Designing an antibody against a FeoA-like protein

An arginine stands out in this binding site, in a loop just beyond a strand of hydrophobic residues and just before a pair of aspartates. It belongs to our target, a ferrous iron transporter FeoA-like domain-containing protein from Lactobacillales. The binder is an antibody Fv with a heavy chain (HC) and a light chain (LC). All structures and outcomes here are computed predictions, untested by experiment.

Target sequence: MKLLELKLKEEAVIKKVAHPDEQMNQRLLDLGFYAGGRVKMVLISPKKDPKAYEVRGTVIAIRNDDAKYIEVEVEE

Starting design: VH: QVQLVQSGAEVKKPGASVKVSCKASGYTFTGDYMNWVRQAPGQGLEWMGEISPSSGNTYYDEKFQGRVTMTRDTSISTAYMELSRLRSDDTAVYYCARSRFIVGSAADYWGQGTTVTVSS VL: DIQMTQSPSFLSASVGDRVTITCRASQSISNFLAWYQQKPEKAPKRLIYKASTLQSGVPSRFSGSGSGTEFTLTISSLQPEDFATYYCQQVFSYPWTFGQGTKLEIK

Co-folded model of the target and the binder:
Amino acid sequence: MKLLELKLKEEAVIKKVAHPDEQMNQRLLDLGFYAGGRVKMVLISPKKDPKAYEVRGTVIAIRNDDAKYIEVEVEE
Amino acid sequence: QVQLVQSGAEVKKPGASVKVSCKASGYTFTGDYMNWVRQAPGQGLEWMGEISPSSGNTYYDEKFQGRVTMTRDTSISTAYMELSRLRSDDTAVYYCARSRFIVGSAADYWGQGTTVTVSS
Amino acid sequence: DIQMTQSPSFLSASVGDRVTITCRASQSISNFLAWYQQKPEKAPKRLIYKASTLQSGVPSRFSGSGSGTEFTLTISSLQPEDFATYYCQQVFSYPWTFGQGTKLEIK
């Protein structure tokens, strides 16, 4: 499933990060968005864009235009 | 060093269109977002919209829907804002402003502004 | 849309004063708020982002605080170059709305 489809407080494991812009992809990786990393949906703005995620203990807000390239799997 | 350089002042009649350019340098143009903000004489700042230079996707304030078009040319690192069916109350300084990939930083670099005067 | 209301709209103060400008959001914006300084005929300059993070190169007499719906910009000891108009902006929810501005004038 896509990262931006998580519900509030839902946790998942990142399966794939494939931003078509290489520099943007590296920025996502450096922030902690990498395969095997854990992520949690922590804020959803009123119009559902942007959203904020907790990754490696840090809260990062990302527009859906960028987050749509991240795939996750919800555990259980 | 990040710079945003805008096109020169414009004088227009009601009903015309204006297209303002914003040339970016000193950073990877497609790595961040571009905003357009205007300021009427003696008034506050008014956010108009945002474009992703990477995807070309836009978000416009509803106030400008149907009249504003934001575009970019990634080959020359330039963003554009076109406002159509101009009225006298569109007289303002128009700014481009960069916002970062991570939301919450707001606009860190601004163009010098482009004065658009709409008069009959 | 999220409305941003600044108070006061006008503030008269003397060099050396401590001044506080307040920005209130119509709904929670977490800490997704920036403060800008604008001098006549110039583009705005970002002072603070994420409510309390000082922009590099901005003097330490400027500070920001708050989260949720209530935010403040404080200038601890006003300097002659600080007389300007100040704006807040929320960047939590589209559209990225500004406050109406606070004009800070010399007394």

Numbering runs sequentially along each chain, without an antibody numbering scheme. Binder residues carry HC or LC, and unprefixed residues are the target's.

The arginine is Arg63. At the start it forms a salt bridge with HC Glu50 and hydrogen bonds with HC Ser99 and LC Tyr94. In CDR-H3, HC Phe101 and HC Ile102 rest against a helix bearing Met24, Arg27, Leu28 and Leu31, while HC Val103 pairs with the strand at Ala61. CDR-L3 meets the loop from Ser45 to Pro50. Each round mutates the best design so far, which we call the parent.

Round 1 tries HC F101H + HC V103T, and computed binding goes down. HC His101 keeps Met24 and hydrogen bonds to Asp66, but gives up Leu28. HC Thr103 makes no stable contact, whereas valine touches Pro50, Ala61, Ile62 and Arg63. Both mutations put polar groups against hydrophobic surface, a plausible cost that we cannot divide between them.

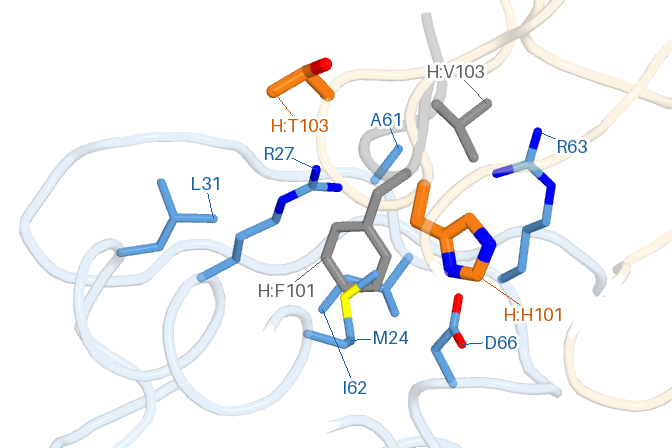
HC F101H + HC V103T near Met24, Ile62, Arg63 and Asp66, with old side chains gray, new ones orange and target residues blue. Dashes in these pictures mark polar contacts in a single prediction; a bond that most other predictions lack is treated as absent in the text.

Round 2, HC T28I + HC V103F, ranks lower than the parent. In CDR-H1, isoleucine still touches Gln23 but cannot make threonine's hydrogen bond. HC Phe103 keeps the backbone pairing with Ala61 but loses Ile62, and nearby HC Ile102 leaves Ile60 and LC Trp96 leaves Pro50. The ring may be too bulky, although the missing hydrogen bond could also matter.

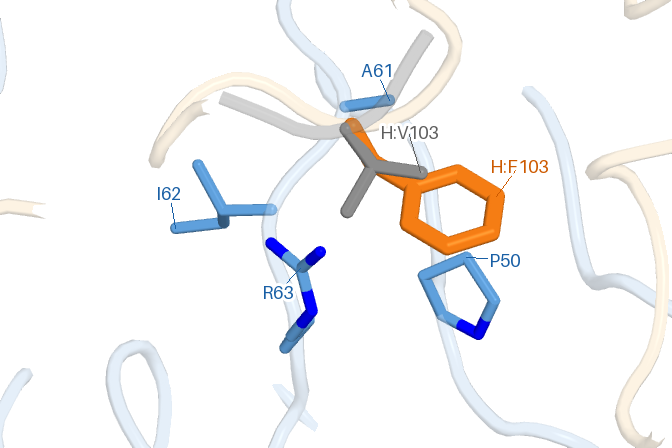
HC V103F beside Pro50, Ala61, Ile62 and Arg63.

In round 3 the mutation is HC R100D, and the predicted effect is positive. The original CDR-H3 arginine sits near Arg27, one positive charge beside another. Aspartate forms a salt bridge there and preserves the backbone hydrogen bond to Arg63. Turning repulsion into attraction probably outweighs the loss of the bond between the HC Gly31 backbone and Arg27. This design becomes the parent.

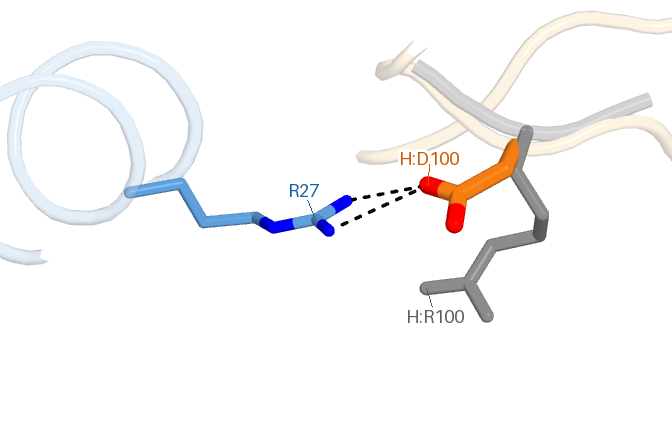
HC R100D with the target's Arg27.

Round 4 introduces HC V103P, and computed binding falls. Proline still touches Pro50, Ala61 and Arg63, but both the Ile62 contact and the backbone hydrogen bond with Ala61 disappear. Proline has no amide hydrogen to donate and restricts backbone shape, which likely makes it a poor partner for a strand.

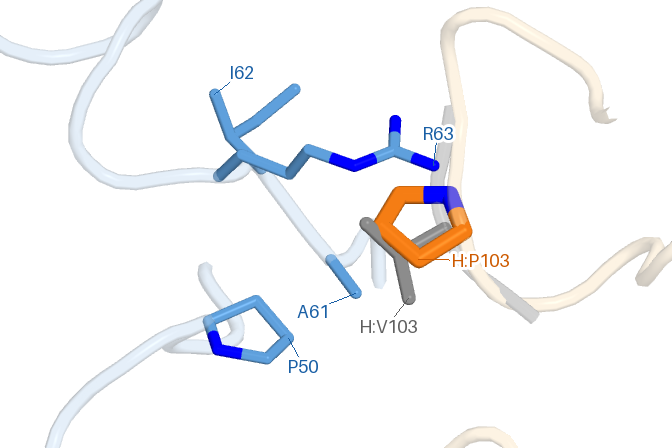
HC V103P among Pro50, Ala61, Ile62 and Arg63.

Round 5 combines HC V103I + LC F32Y and ranks higher. Isoleucine retains all of valine's contacts, and its extra carbon may fill the space more fully. In CDR-L1, tyrosine lies against Ala61 as phenylalanine does, and elsewhere LC Tyr94 gains a backbone hydrogen bond to Lys47. Neither mutation can be credited alone, and both pass into the new parent.

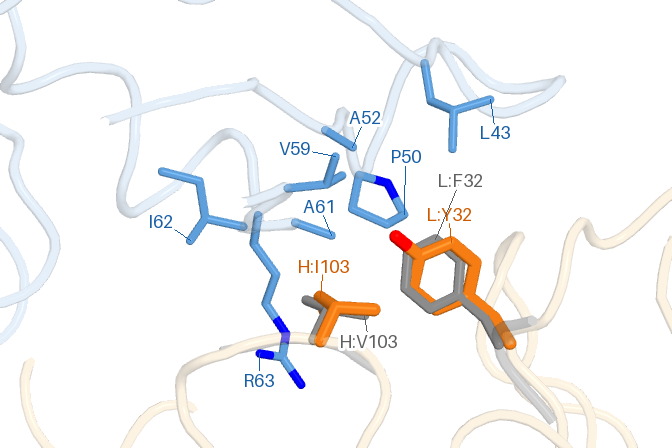
HC V103I + LC F32Y with Leu43, Pro50, Ala61, Ile62 and Arg63.

With LC F92H in round 6, computed binding drops sharply. This CDR-L3 phenylalanine lies on Ser45 and Pro46, whereas histidine touches Leu43 and Ser45. The shift looks modest for so large an effect. Perhaps the polar ring sheds water without finding a hydrogen bond in return.

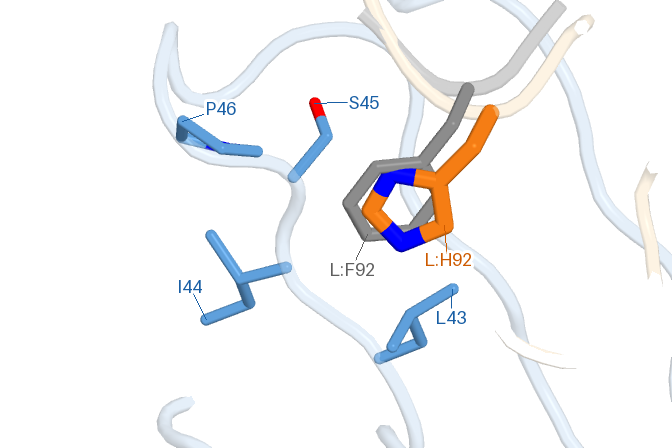
LC F92H beside Leu43, Ile44, Ser45 and Pro46.

Round 7 tests LC F92L, and the ranking is essentially unchanged, so the parent stays. Leucine keeps Ser45 and loses Pro46. Losing Pro46 therefore cannot by itself explain the histidine result. Together, these rounds suggest that the position needs hydrophobic character more than a ring.

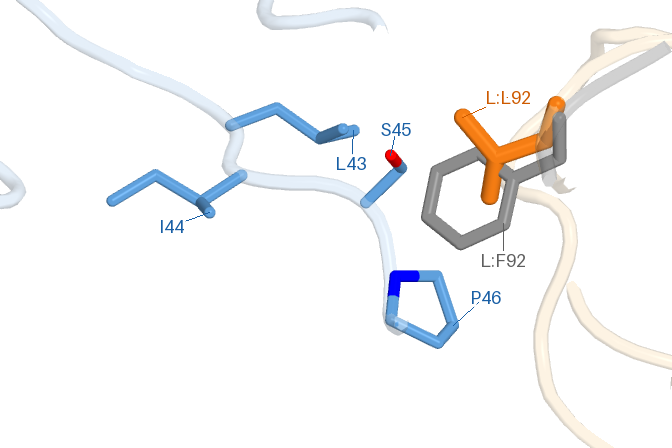
LC F92L along the target segment from Leu43 to Pro46.

Round 8 makes HC D100G + HC F101H, with a strongly negative predicted effect. Glycine removes the salt bridge to Arg27 and may loosen the loop. Histidine retains Met24 but no longer packs against Arg27, Leu28 or Asp66. Hydrogen bonds from HC Thr30 to Asp21 and from LC Tyr94 to Lys47 also vanish. Charge pairing and packing are lost together, so their shares are unknown.

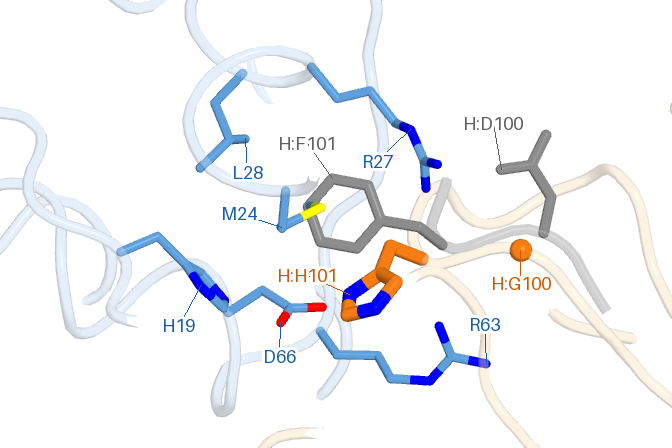
HC D100G + HC F101H with Met24, Arg27, Leu28, Arg63 and Asp66.

Round 9, HC D100I + LC Y32R, ranks far lower. The variant has no reliably predicted binding arrangement, so we can reason only from the parent. Isoleucine cannot form the Arg27 salt bridge, and arginine brings a charge where tyrosine covers the nonpolar Ala61. Either or both could be responsible.

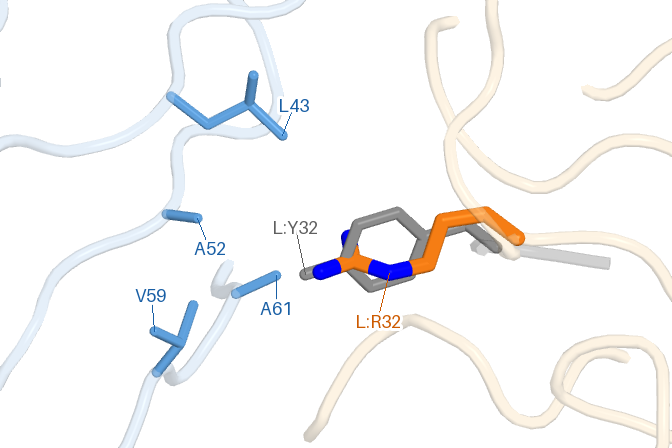
LC Y32R with Leu43, Ala52, Val59 and Ala61.

In round 10, HC I103M sends computed binding steeply down. Methionine preserves the backbone pairing and the contacts with Pro50, Ala61 and Arg63, but misses Ile62. Hydrophobicity alone seems insufficient here: a long, flexible side chain probably fits less snugly than a compact, branched one.

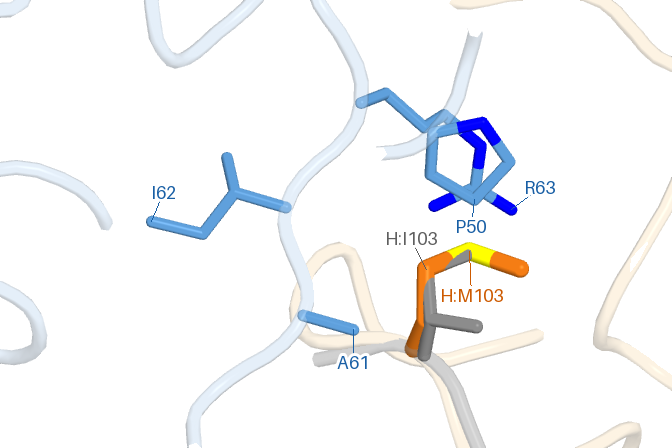
HC I103M next to Pro50, Ala61, Ile62 and Arg63.

Round 11 brings HC F101Y, and the predicted effect is large and negative. The ring keeps Met24 and Arg27 but exchanges Leu28 and Asp66 for Leu31, while HC Tyr33 stops packing against Asp66. Tyrosine differs only by a hydroxyl, so the site may be unable to house that group without displacing the ring.

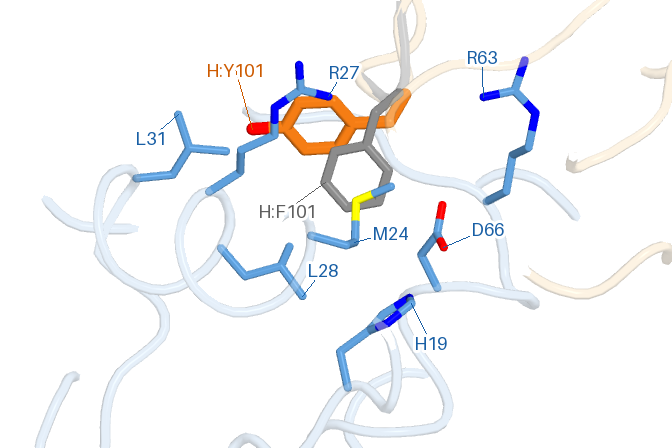
HC F101Y amid Met24, Arg27, Leu28, Leu31 and Asp66.

Round 12 tries HC A107R, and computed binding goes up. The CDR-H3 alanine has no lasting contact with the target, and the arginine lands near Arg27, which on its own should be repulsive. However, HC Ile102 now packs against Arg27 and HC Ser105 hydrogen bonds to it, while HC Thr28 loses its bond to Gln23. The new residue's own contact does not explain the gain, which may come indirectly through the shape of the loop. The mutation joins the parent.

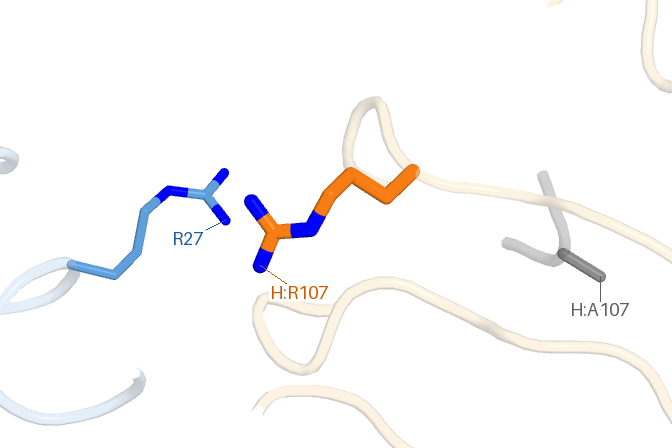
HC A107R near Arg27, with the old binder superimposed on the new pose.

For round 13 the mutation is HC Y33I, which ranks much lower. In the parent, this CDR-H1 tyrosine touches Met24, Arg63 and Asp66 and hydrogen bonds to Asp66. The variant cannot be placed on the target with confidence. Isoleucine has neither the broad ring nor the hydroxyl, so it presumably cannot stand in for either.

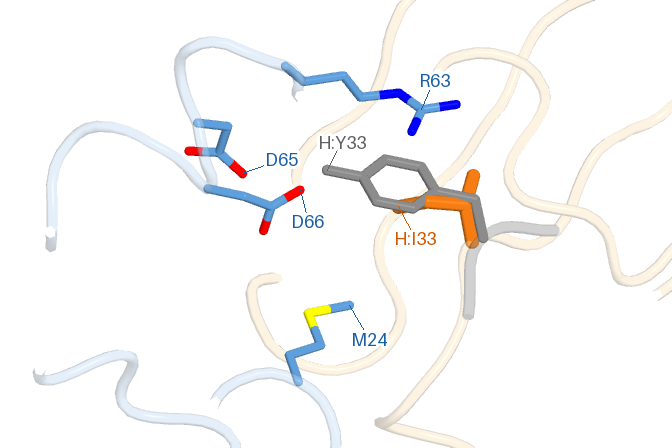
HC Y33I, overlaid on the parent's pose, with Met24, Arg63, Asp65 and Asp66.

Round 14 tests HC F101L, and computed binding falls a long way. Leucine keeps all of phenylalanine's partners and even adds Asp66, so its own contacts do not account for the drop. HC Ile102 and HC Ser105, though, both let go of Arg27. The full phenyl ring may fill this space and brace the neighboring loop in a way leucine cannot.

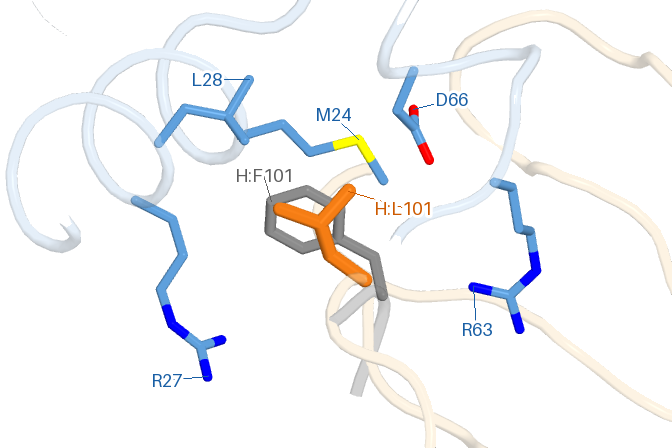
HC F101L with Met24, Arg27, Leu28, Arg63 and Asp66.

In round 15, HC S55R has a roughly neutral predicted effect and is not carried forward. In CDR-H2, serine's hydrogen bond to Asp65 becomes a salt bridge, but the arginine also approaches Lys68. The attraction and repulsion may approximately cancel.

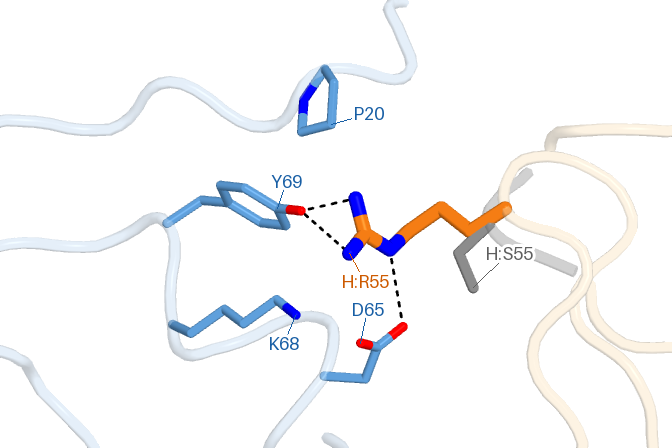
HC S55R near Pro20, Asp65, Lys68 and Tyr69.

Round 16 pairs HC I103L + HC R107F and ranks far below the parent. Leucine has the same partners as isoleucine, while phenylalanine finds no stable contact. New hydrogen bonds to Arg63 appear, but HC Ile102 and HC Ser105 lose Arg27, and HC Tyr33 loses Met24. This fits an indirect role for HC Arg107, although leucine's different branching could also contribute.

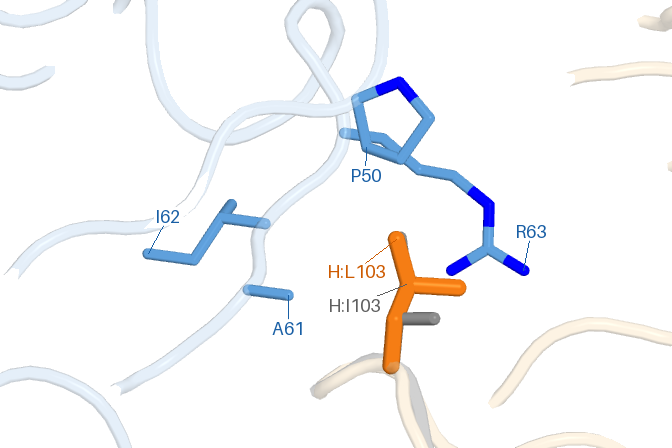
HC I103L against Pro50, Ala61, Ile62 and Arg63.

Round 17 makes HC I103T, and the predicted effect is negative. Threonine keeps the backbone pairing and adds a hydrogen bond to Arg63, but stops packing against Ile62 and Arg63. HC Tyr33 also loses Met24, and HC Ser105 loses Arg27. Since threonine is shaped much like valine, its polarity is a likely reason it suits this surface poorly.

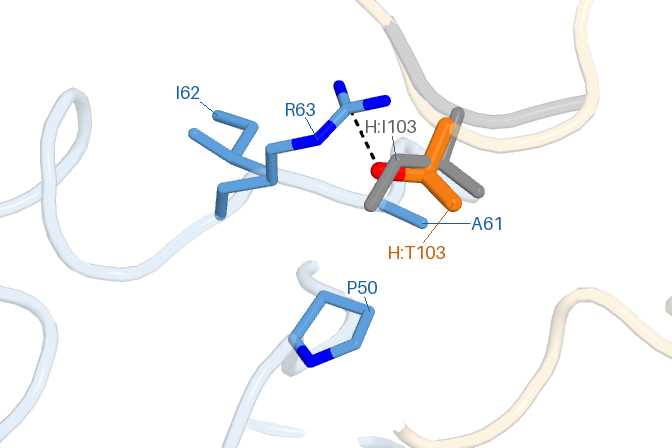
HC I103T with Pro50, Ala61, Ile62 and Arg63.

The best design overall is the parent from round 12, carrying HC R100D + HC V103I + HC A107R + LC F32Y. It ranks far higher than the start, and its interface is predicted with confidence.

Final design: VH: QVQLVQSGAEVKKPGASVKVSCKASGYTFTGDYMNWVRQAPGQGLEWMGEISPSSGNTYYDEKFQGRVTMTRDTSISTAYMELSRLRSDDTAVYYCARSDFIIGSARDYWGQGTTVTVSS VL: DIQMTQSPSFLSASVGDRVTITCRASQSISNYLAWYQQKPEKAPKRLIYKASTLQSGVPSRFSGSGSGTEFTLTISSLQPEDFATYYCQQVFSYPWTFGQGTKLEIK

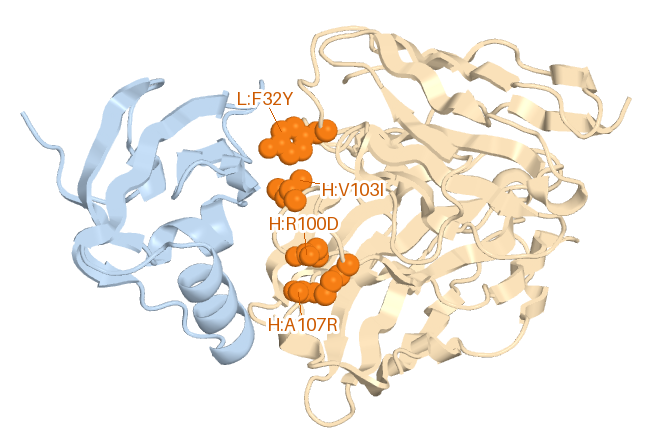
The whole final complex, with the target pale blue, the binder pale orange and side chains that differ from the start shown as orange spheres.

Against this target, the predictions favor a CDR-H3 that matches both charge and shape. They prefer aspartate at HC 100, opposite Arg27, and phenylalanine at HC 101, against Met24 and Leu28. At HC 103 they favor a compact, beta-branched hydrophobic residue, isoleucine in the best design, that reaches Ile62 while its backbone pairs with Ala61. Arginine at HC 107 is also favored, apparently through its neighbors' contacts with Arg27.

Around that core, the predictions favor tyrosine at HC 33 and a hydrophobic residue, phenylalanine or leucine, at LC 92, while HC 55 accepts serine or arginine. The best design also has LC Tyr32 on Ala61 and the HC Glu50 salt bridge to Arg63, though neither is tested alone. The predictions argue against removing the acid at HC 100, substituting even tyrosine or leucine at HC 101, placing proline, threonine or methionine at HC 103, or putting isoleucine at HC 33 or histidine at LC 92.